# Shaping a minibinder for a bacterial dehydratase

The target is 4a-hydroxytetrahydrobiopterin dehydratase from Burkholderiales: MNAPHTSCDQHARVPVLDITAIATHLNRVPQWKIEDERLTRSFHFSTAAEAAVFVNRVAAMAESCNHHPRVDWWKRDVTLELYTHKSNGLTVRDFEFAETCDPLSEAIA

The starting binder has 92 residues: SEQKRRLKKLLKKSMEAARKGKTYKYKDDLQDLFDEIFGGLTIDHLEYQKRYLKKLIKKMFEENGVDDDKLEKFNKLIDELFDNIRKKKEAQ

In silico complex, binder last:
Amino acid sequence: MNAPHTSCDQHARVPVLDITAIATHLNRVPQWKIEDERLTRSFHFSTAAEAAVFVNRVAAMAESCNHHPRVDWWKRDVTLELYTHKSNGLTVRDFEFAETCDPLSEAIA
Amino acid sequence: SEQKRRLKKLLKKSMEAARKGKTYKYKDDLQDLFDEIFGGLTIDHLEYQKRYLKKLIKKMFEENGVDDDKLEKFNKLIDELFDNIRKKKEAQ
Repeated sequence: MNAPHTSCDQHARVPVLDITAIATHLNRVPQWKIEDERLTRSFHFSTAAEAAVFVNRVAAMAESCNHHPRVDWWKRDVTLELYTHKSNGLTVRDFEFAETCDPLSEAIA
Repeated sequence: SEQKRRLKKLLKKSMEAARKGKTYKYKDDLQDLFDEIFGGLTIDHLEYQKRYLKKLIKKMFEENGVDDDKLEKFNKLIDELFDNIRKKKEAQ
């Protein structure tokens, strides 16, 4: 007999967005692409120091939101990939994170 | 949420028409709603939404016992609806 998982259901459950909600969110992030079911954007900075600042701010935001993108940083380029593995799909957390990253990058560049 | 309800209702009506061999009966109504929901999306985003919608439609057809040959024809209708949106964007 399996024990109930009530606390897990209450803490982590974010549903996969329905098709019309995804359309609404995608309109707000036209610079992001969907590659391999991941919400993805590459950011280019004038210097590696600026890229490092962006990566640090993304990491801080990830800890605050308890939602962590894949971060690939090479020199002046940072690529972010967003996906909600626990839900097996794109959720509001992915889109809200992406929407916040855009002005963060603009403030640095 | 209102768009979700309208889409679900119209897709279900269109599926029932497809069951009777009238796959394109609601094409114009579907095109209007697709333009409303998806018309602002980039080409990349349109392709993602098309794949997602086809998964939903496949599940709906299976749950309602509609044959695969009817689903295949219905998917061609879906392709046409999205293609029309893409063509409008490319013409601009």

The site on the target combines a helical face (I19, T20, I22, A23, L26 and N27), a nearby strand (K33 and I34) and surrounding loops. It offers both hydrophobic side chains and backbone groups available for hydrogen bonding. The binder meets it with its first three helices and the loop between helices 2 and 3.

All structures and binding effects here are computed, not measured. Each mutant is built from the best design so far, the baseline, and compared with it.

## 1. G40M/R51Y

G40, in the binder's loop, only grazes target N27, and R51 in helix 3 has no lasting contact. With G40M/R51Y, predicted target engagement falls far below the baseline, and no reliable bound structure emerges. The loop may need glycine's flexibility, though the two mutations cannot be separated.

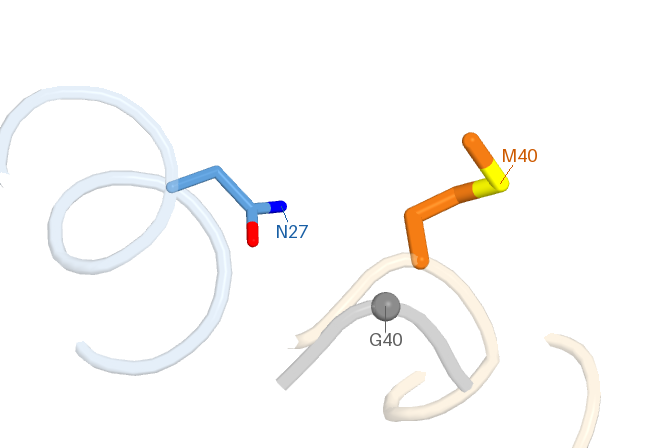
G40M beside target N27, with the old side chain gray, the new one orange and the target's residues blue. Each close-up shows one of several predicted models, with close polar atoms joined by dashes; the text follows the consensus of the predictions, so the two can differ.

## 2. K4A/Q49I/L56I

K4 in helix 1 rests against target D18. In helix 3, Q49 hydrogen-bonds to the backbone of target I19 and touches I22 and L26, while L56 leans on target I19. In our computational screen, these mutations are predicted to strengthen binding, and all three enter the baseline.

A4 and I56 keep the same partners. I49 gives up the hydrogen bond and lies against target I19 and L26, while binder F38 loses touch with I19. A nonpolar side chain at 49 plausibly suits this greasy patch, but any of the three changes could contribute.

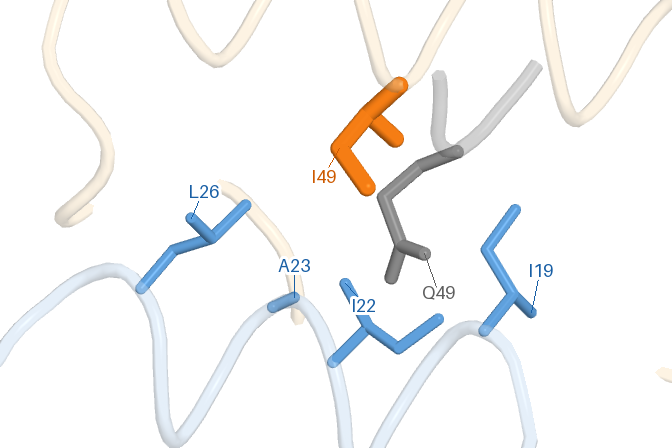
Q49I among target I19, I22, A23 and L26.

## 3. H45N/Y48M

In helix 3, H45 touches target L26 and P30 and hydrogen-bonds to the W32 backbone, while Y48 covers target I34. For binding, H45N/Y48M is predicted to be harmful, so the baseline stands.

N45 keeps the hydrogen bond and target L26, trading P30 for K33, and M48 still reaches target I34. With so much preserved, the loss may reflect the broader packing surfaces that the rings provide.

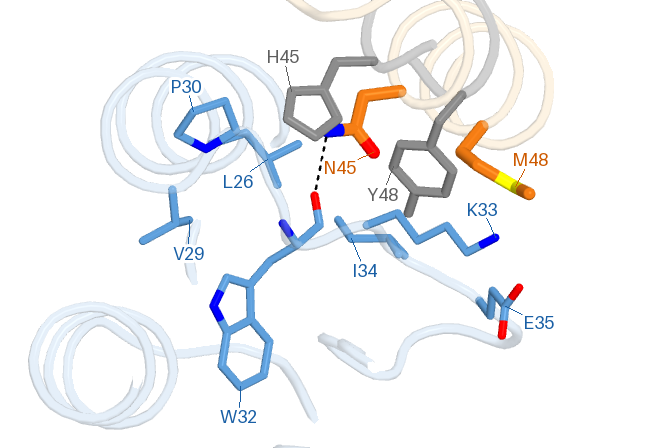
H45N/Y48M with target L26, P30, W32, K33 and I34.

## 4. F38Y/I56V

F38 in helix 2 sits against target A23, and I56 against target I19. Predicted affinity goes down with F38Y/I56V, and neither mutation is kept.

Y38 still meets A23, but the shorter V56 no longer holds I19, and binder S1 and Q3 both lose target T20. Thinner coverage of this end of the target helix may be responsible, despite small gains elsewhere.

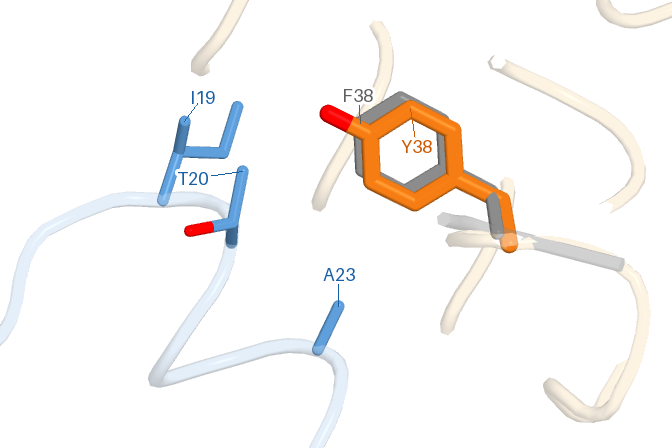
F38Y near target I19, T20 and A23.

## 5. L41T/Y48E

Loop residue L41 touches target A23 and uses its backbone to hydrogen-bond to N27. Y48 lies on target I34. L41T/Y48E is a predicted loss for binding and is dropped.

T41 hardly reaches either partner. E48 meets target K33 and bonds to the I34 backbone, but binder L53 and I56 come away from target I19. The new polar contact apparently cannot repay the lost hydrophobic packing.

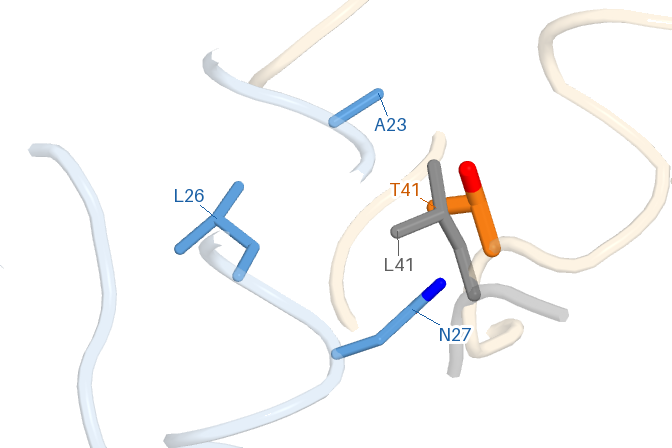
L41T facing target A23, L26 and N27.

## 6. I37L/L41F

I37 in helix 2 rests on target T20, and L41 spans target A23 and N27. Modelled engagement is sharply reduced with I37L/L41F, and the baseline stays.

The binder can no longer be placed with confidence. Both mutations preserve hydrophobicity, so shape is the likelier problem: a phenyl ring may be too bulky at 41.

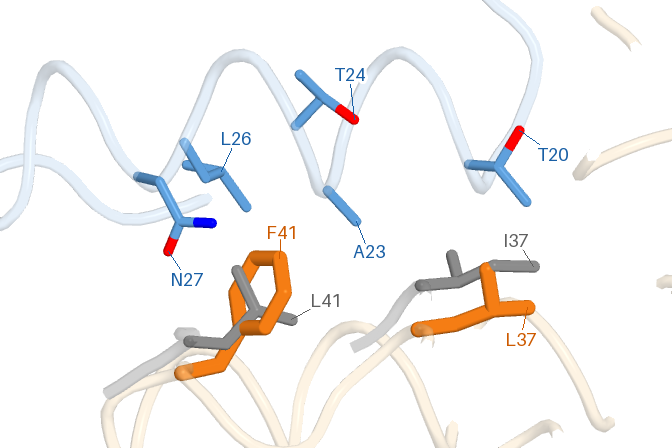
I37L/L41F along target T20, A23, T24, L26 and N27.

## 7. S1R/L41F/H45K

S1, at the binder's N terminus, hydrogen-bonds to target T20. L41 meets target A23 and N27, and H45 meets target L26, P30 and the W32 backbone. The triple mutant is predicted to bind much more weakly and is discarded.

There is no dependable structure to inspect. L41F is again a suspect, as is replacing a compact histidine ring with a long, charged lysine.

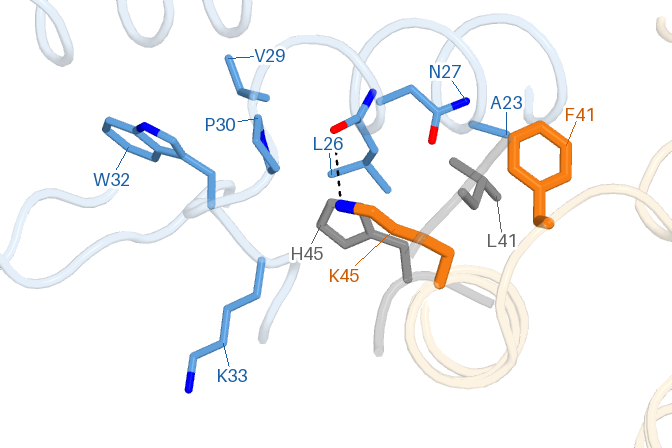
L41F/H45K with target A23, L26, N27, P30 and W32.

## 8. S1N/L41S

Here the bond from S1 to target T20 and the contacts of L41 with target A23 and N27 are in play. For binding, S1N/L41S is expected to be detrimental, and it is not kept.

N1 and S41 only skim the target, and binder I56 loses target I19, although a few contacts form elsewhere. Like threonine, serine is probably too short and polar to stand in for leucine.

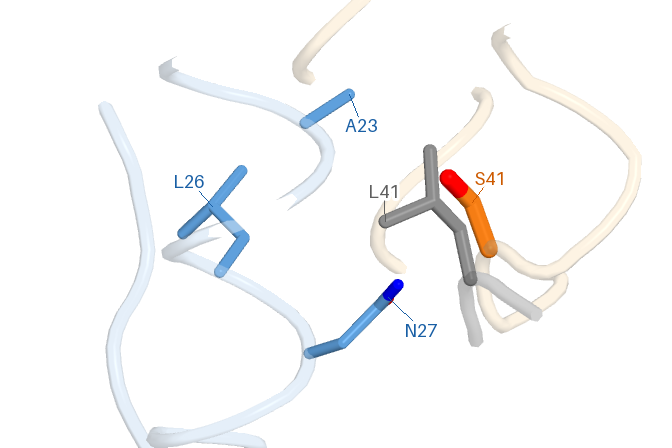
L41S opposite target A23, L26 and N27.

## 9. A4L/L41M/Y48H

A4 touches target D18, L41 target A23 and N27, and Y48 target I34. Computed affinity drops steeply for this mutant, leaving the baseline in place.

L4 keeps D18, and M41 keeps A23 but loses the bond to N27. H48 touches target K33 and bonds to the I34 backbone. These modest changes do not explain so large a loss.

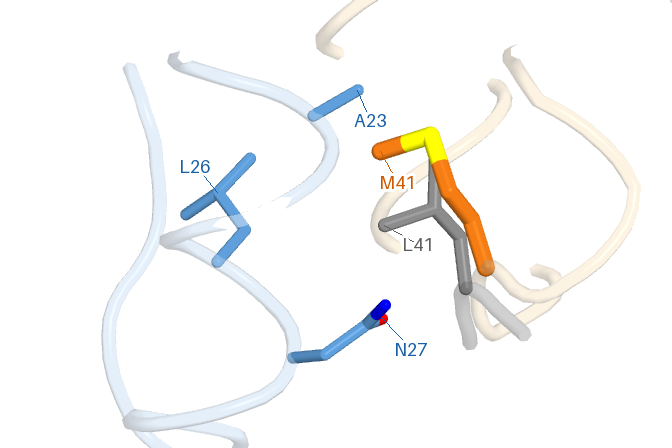
L41M next to target A23, L26 and N27.

## 10. I37T/L41F

In the baseline, I37 lies against target T20, and L41 against target A23 and N27. I37T/L41F is a large predicted loss for binding and is set aside.

No trustworthy complex forms. Every mutant carrying L41F has ended this way, which implicates the phenylalanine, although it is never tested alone.

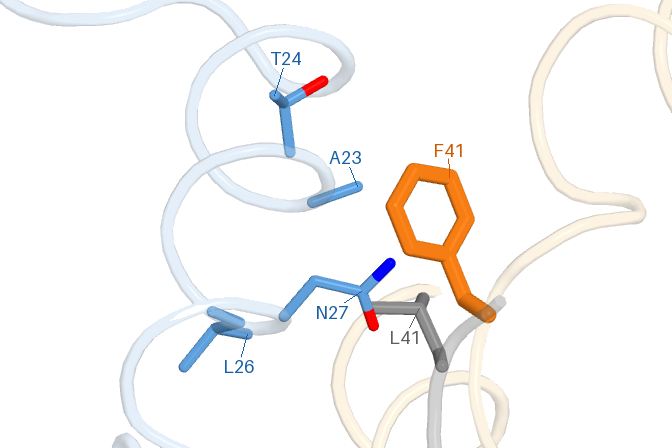
L41F with target A23, T24, L26 and N27.

## 11. R51K/Y52V

In helix 3, R51 has no consistent partner, while Y52 leans on target I19. Predicted engagement improves with R51K/Y52V, which becomes the new baseline.

K51 stays free of the target, and V52 keeps I19. Elsewhere, binder F38 regains target I19, L41 settles against target N27, and D44 bonds to the backbone of target I34. The smaller valine may let the binder seat better, though a contribution from R51K cannot be excluded.

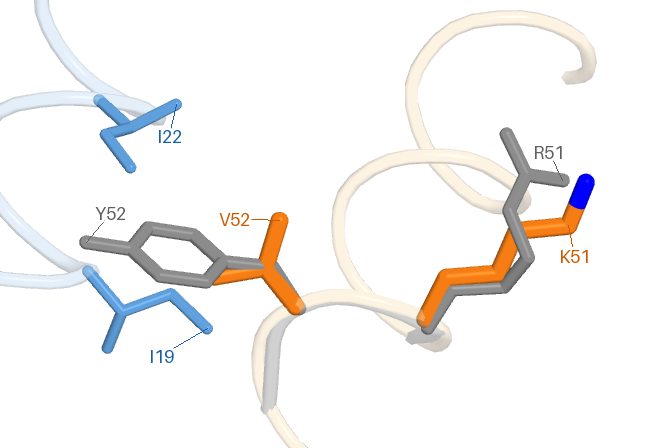
R51K/Y52V near target I19 and I22, with the earlier binder overlaid on the mutant's pose.

## 12. F38L/I49T/I56V

F38, I49 and I56 all touch target I19. F38 also reaches target A23, and I49 reaches target I22, A23 and L26. In the screen, these mutations are predicted to leave binding about the same, so the baseline is retained.

L38 and T49 make only glancing contact, V56 shifts to target P15, and binder Y48 picks up target I22. The new contacts may compensate, but it is unclear why so much lost packing costs so little.

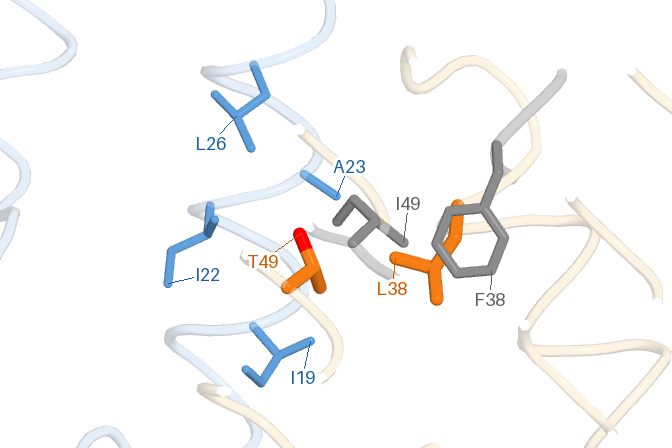
F38L/I49T around target I19, I22, A23 and L26.

## 13. K8A/D83E

Neither K8 in helix 1 nor D83 in helix 4 makes a stable contact with the target. For binding, K8A/D83E is predicted to be inconsequential, and it is not carried forward. The new residues also stay clear of the interface, which probably explains the result.

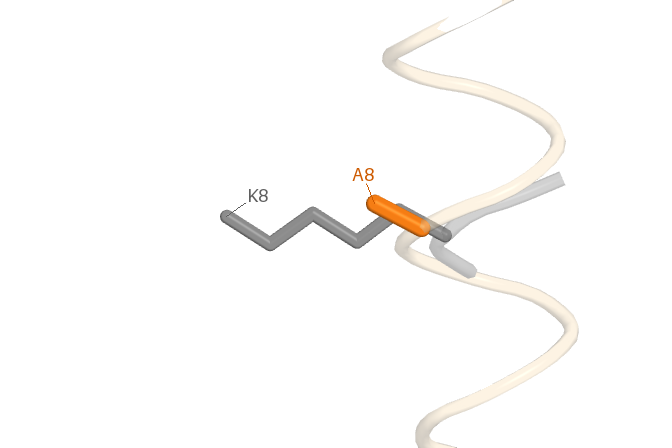
K8A, with no target residue close enough to draw.

## 14. F38R/I49T/I56R

F38, I49 and I56 form a hydrophobic cluster around target I19. Predicted affinity plunges with F38R/I49T/I56R, and the baseline holds.

The binder has no convincing placement. Since I49T is tolerated in mutant 12, the arginines are the likely cause: burying charged groups against a nonpolar surface is costly.

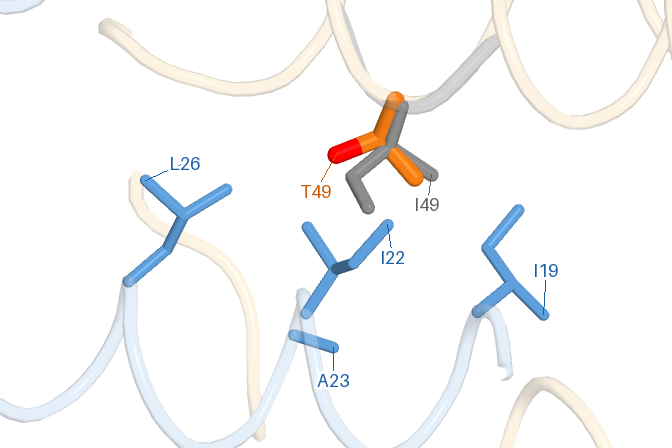
I49T with target I19, I22, A23 and L26, the mutant overlaid on the earlier design's pose.

## 15. I37T/G40L/D44W

I37 touches target T20, and G40 brushes target N27. D44, in helix 3, contacts target I34 and hydrogen-bonds to its backbone. Modelled engagement for this mutant is reduced relative to the baseline, so it is dropped.

T37 and L40 keep their predecessors' contacts, while W44 lies on target K33 without the backbone bond. Binder F38, L41 and H45 also lose some packing. New hydrogen bonds from the binder's N-terminal end to target D18 and T20 seem insufficient to compensate.

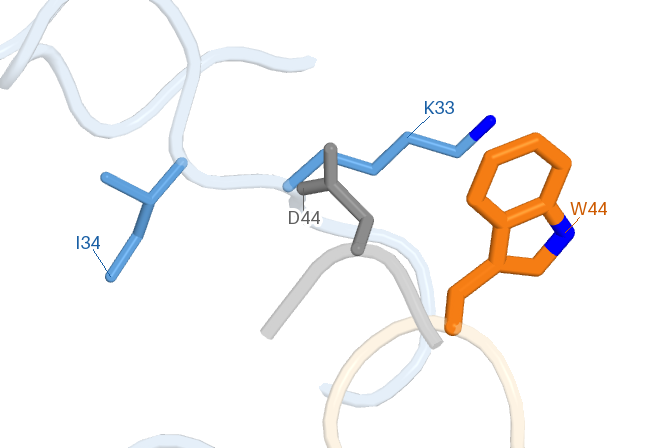
D44W beside target K33 and I34.

## 16. L41Q/L53Y

L41 now lies across target A23, L26 and N27, and L53 in helix 3 touches target I19. L41Q/L53Y is predicted to weaken binding greatly and is rejected.

Q41 hydrogen-bonds to target N27 and the A23 backbone, and Y53 keeps I19. However, the whole binder shifts: I37 leaves target T20, F38 leaves I19, and D44 loses its backbone bond. Polarity at 41 or bulk at 53 may displace it, a reminder that new hydrogen bonds need not improve an interface.

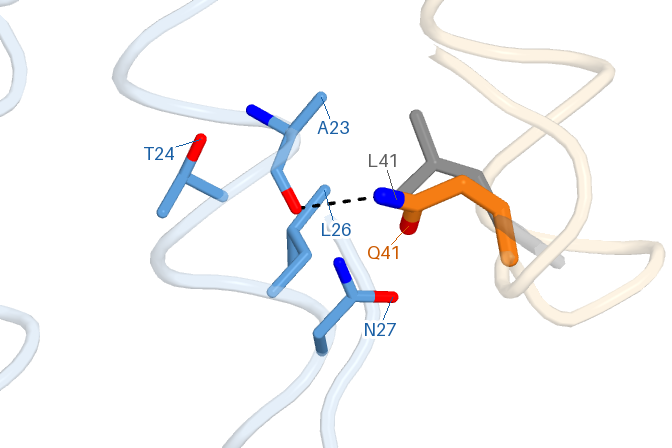
L41Q among target A23, T24, L26 and N27.

## 17. I37M/D44N/H45Y

I37 rests on target T20. D44 and H45 bond to the backbones of target I34 and W32 respectively, and H45 also touches target L26, P30 and I34. I37M/D44N/H45Y is a major predicted loss for binding, so the baseline remains.

The complex is too uncertain to interpret. Tyrosine may not fit where histidine makes its bond, but the other mutations could share the blame.

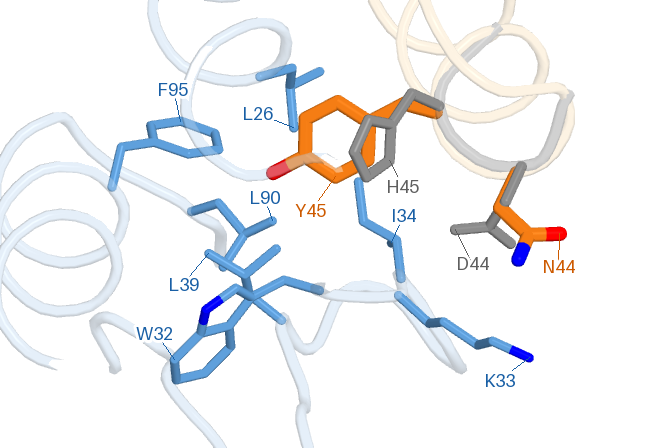
D44N/H45Y near target L26, W32, K33 and I34, the mutant overlaid on the earlier design's pose.

## 18. L7F/F38L

L7 in helix 1 only just reaches target I19 and T20, while F38 sits against target I19 and A23. For binding, L7F/F38L is predicted to be beneficial, and both mutations join the baseline.

F7 now presses against I19 and T20, as L38 recedes to a light touch. F38L also appears in the neutral mutant 12, so the longer reach of F7 is the likelier source of the gain, perhaps helped by the room L38 leaves.

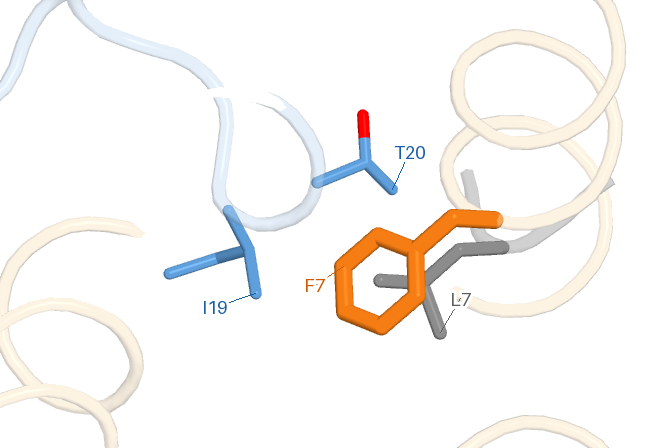
L7F facing target I19 and T20.

## 19. F7L/H45L

F7 covers target I19 and T20. H45 touches target L26 and I34 and bonds to the W32 backbone. With F7L/H45L, predicted engagement is far below the baseline, and the mutant is discarded.

No reliable bound structure remains. Mutant 12 keeps its interface with leucine at both 7 and 38, so suspicion falls mainly on H45L, whose side chain cannot form a hydrogen bond.

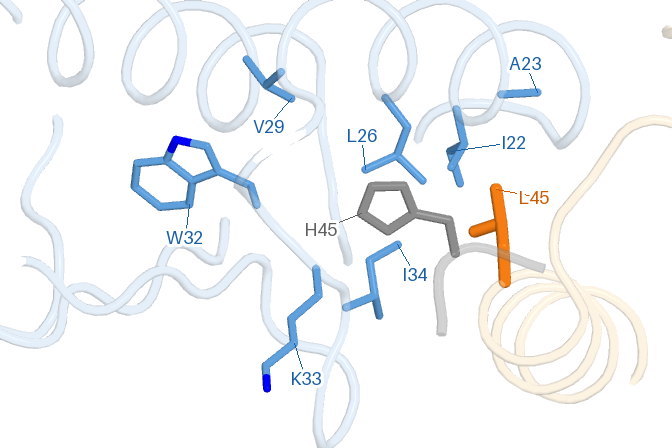
H45L with target I22, L26, W32, K33 and I34.

## The final design

The best design is mutant 18, which carries K4A/L7F/F38L/Q49I/R51K/Y52V/L56I relative to the start. It is predicted to bind far better than the starting binder, and its interface is modelled with confidence.

Its sequence is: SEQARRFKKLLKKSMEAARKGKTYKYKDDLQDLFDEILGGLTIDHLEYIKKVLKKIIKKMFEENGVDDDKLEKFNKLIDELFDNIRKKKEAQ

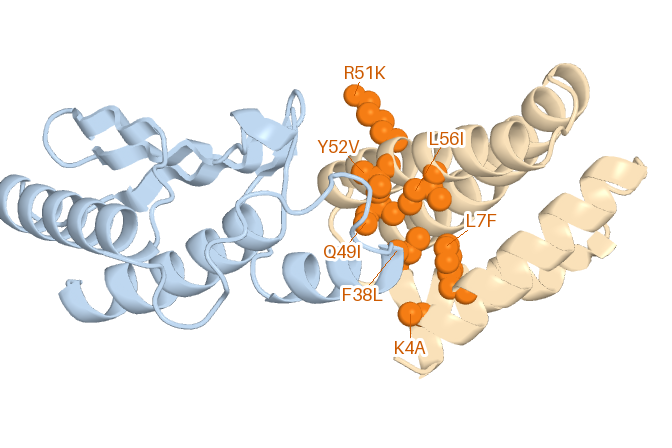
The final complex, with the target pale blue, the binder pale orange and side chains that differ from the start as orange spheres.

## What this target wants

The predictions favor hydrophobic cover for the target's helical face. Binder F7, I49, V52, L53 and I56 surround target I19, with I49 extending to target I22, A23 and L26, while F7 and I37 cover target T20. This region tolerates some reshaping, including threonine at 49, but the mutant with arginines at 38 and 56 fares very badly.

Along the target's strand, they favor compact hydrogen-bonding side chains: D44 for the backbone of target I34, and H45 for that of W32. Nearby, the ring of binder Y48 lies against target I22, I34 and L90. Every mutant that alters 44, 45 or 48 loses ground. Binder K55 adds a salt bridge to target E37, though its value is untested.

In the binder's loop, they favor glycine at 40 and especially leucine at 41, which spans target A23, L26 and N27. Smaller, polar and aromatic replacements for that leucine, and even methionine, appear only in mutants predicted to bind more weakly.

Because the mutations always come in groups, these preferences are inferences. Together they favor keeping L41, D44, H45 and Y48, avoiding added charge around target I19, and seeking gains in the fit of the nonpolar side chains that surround it.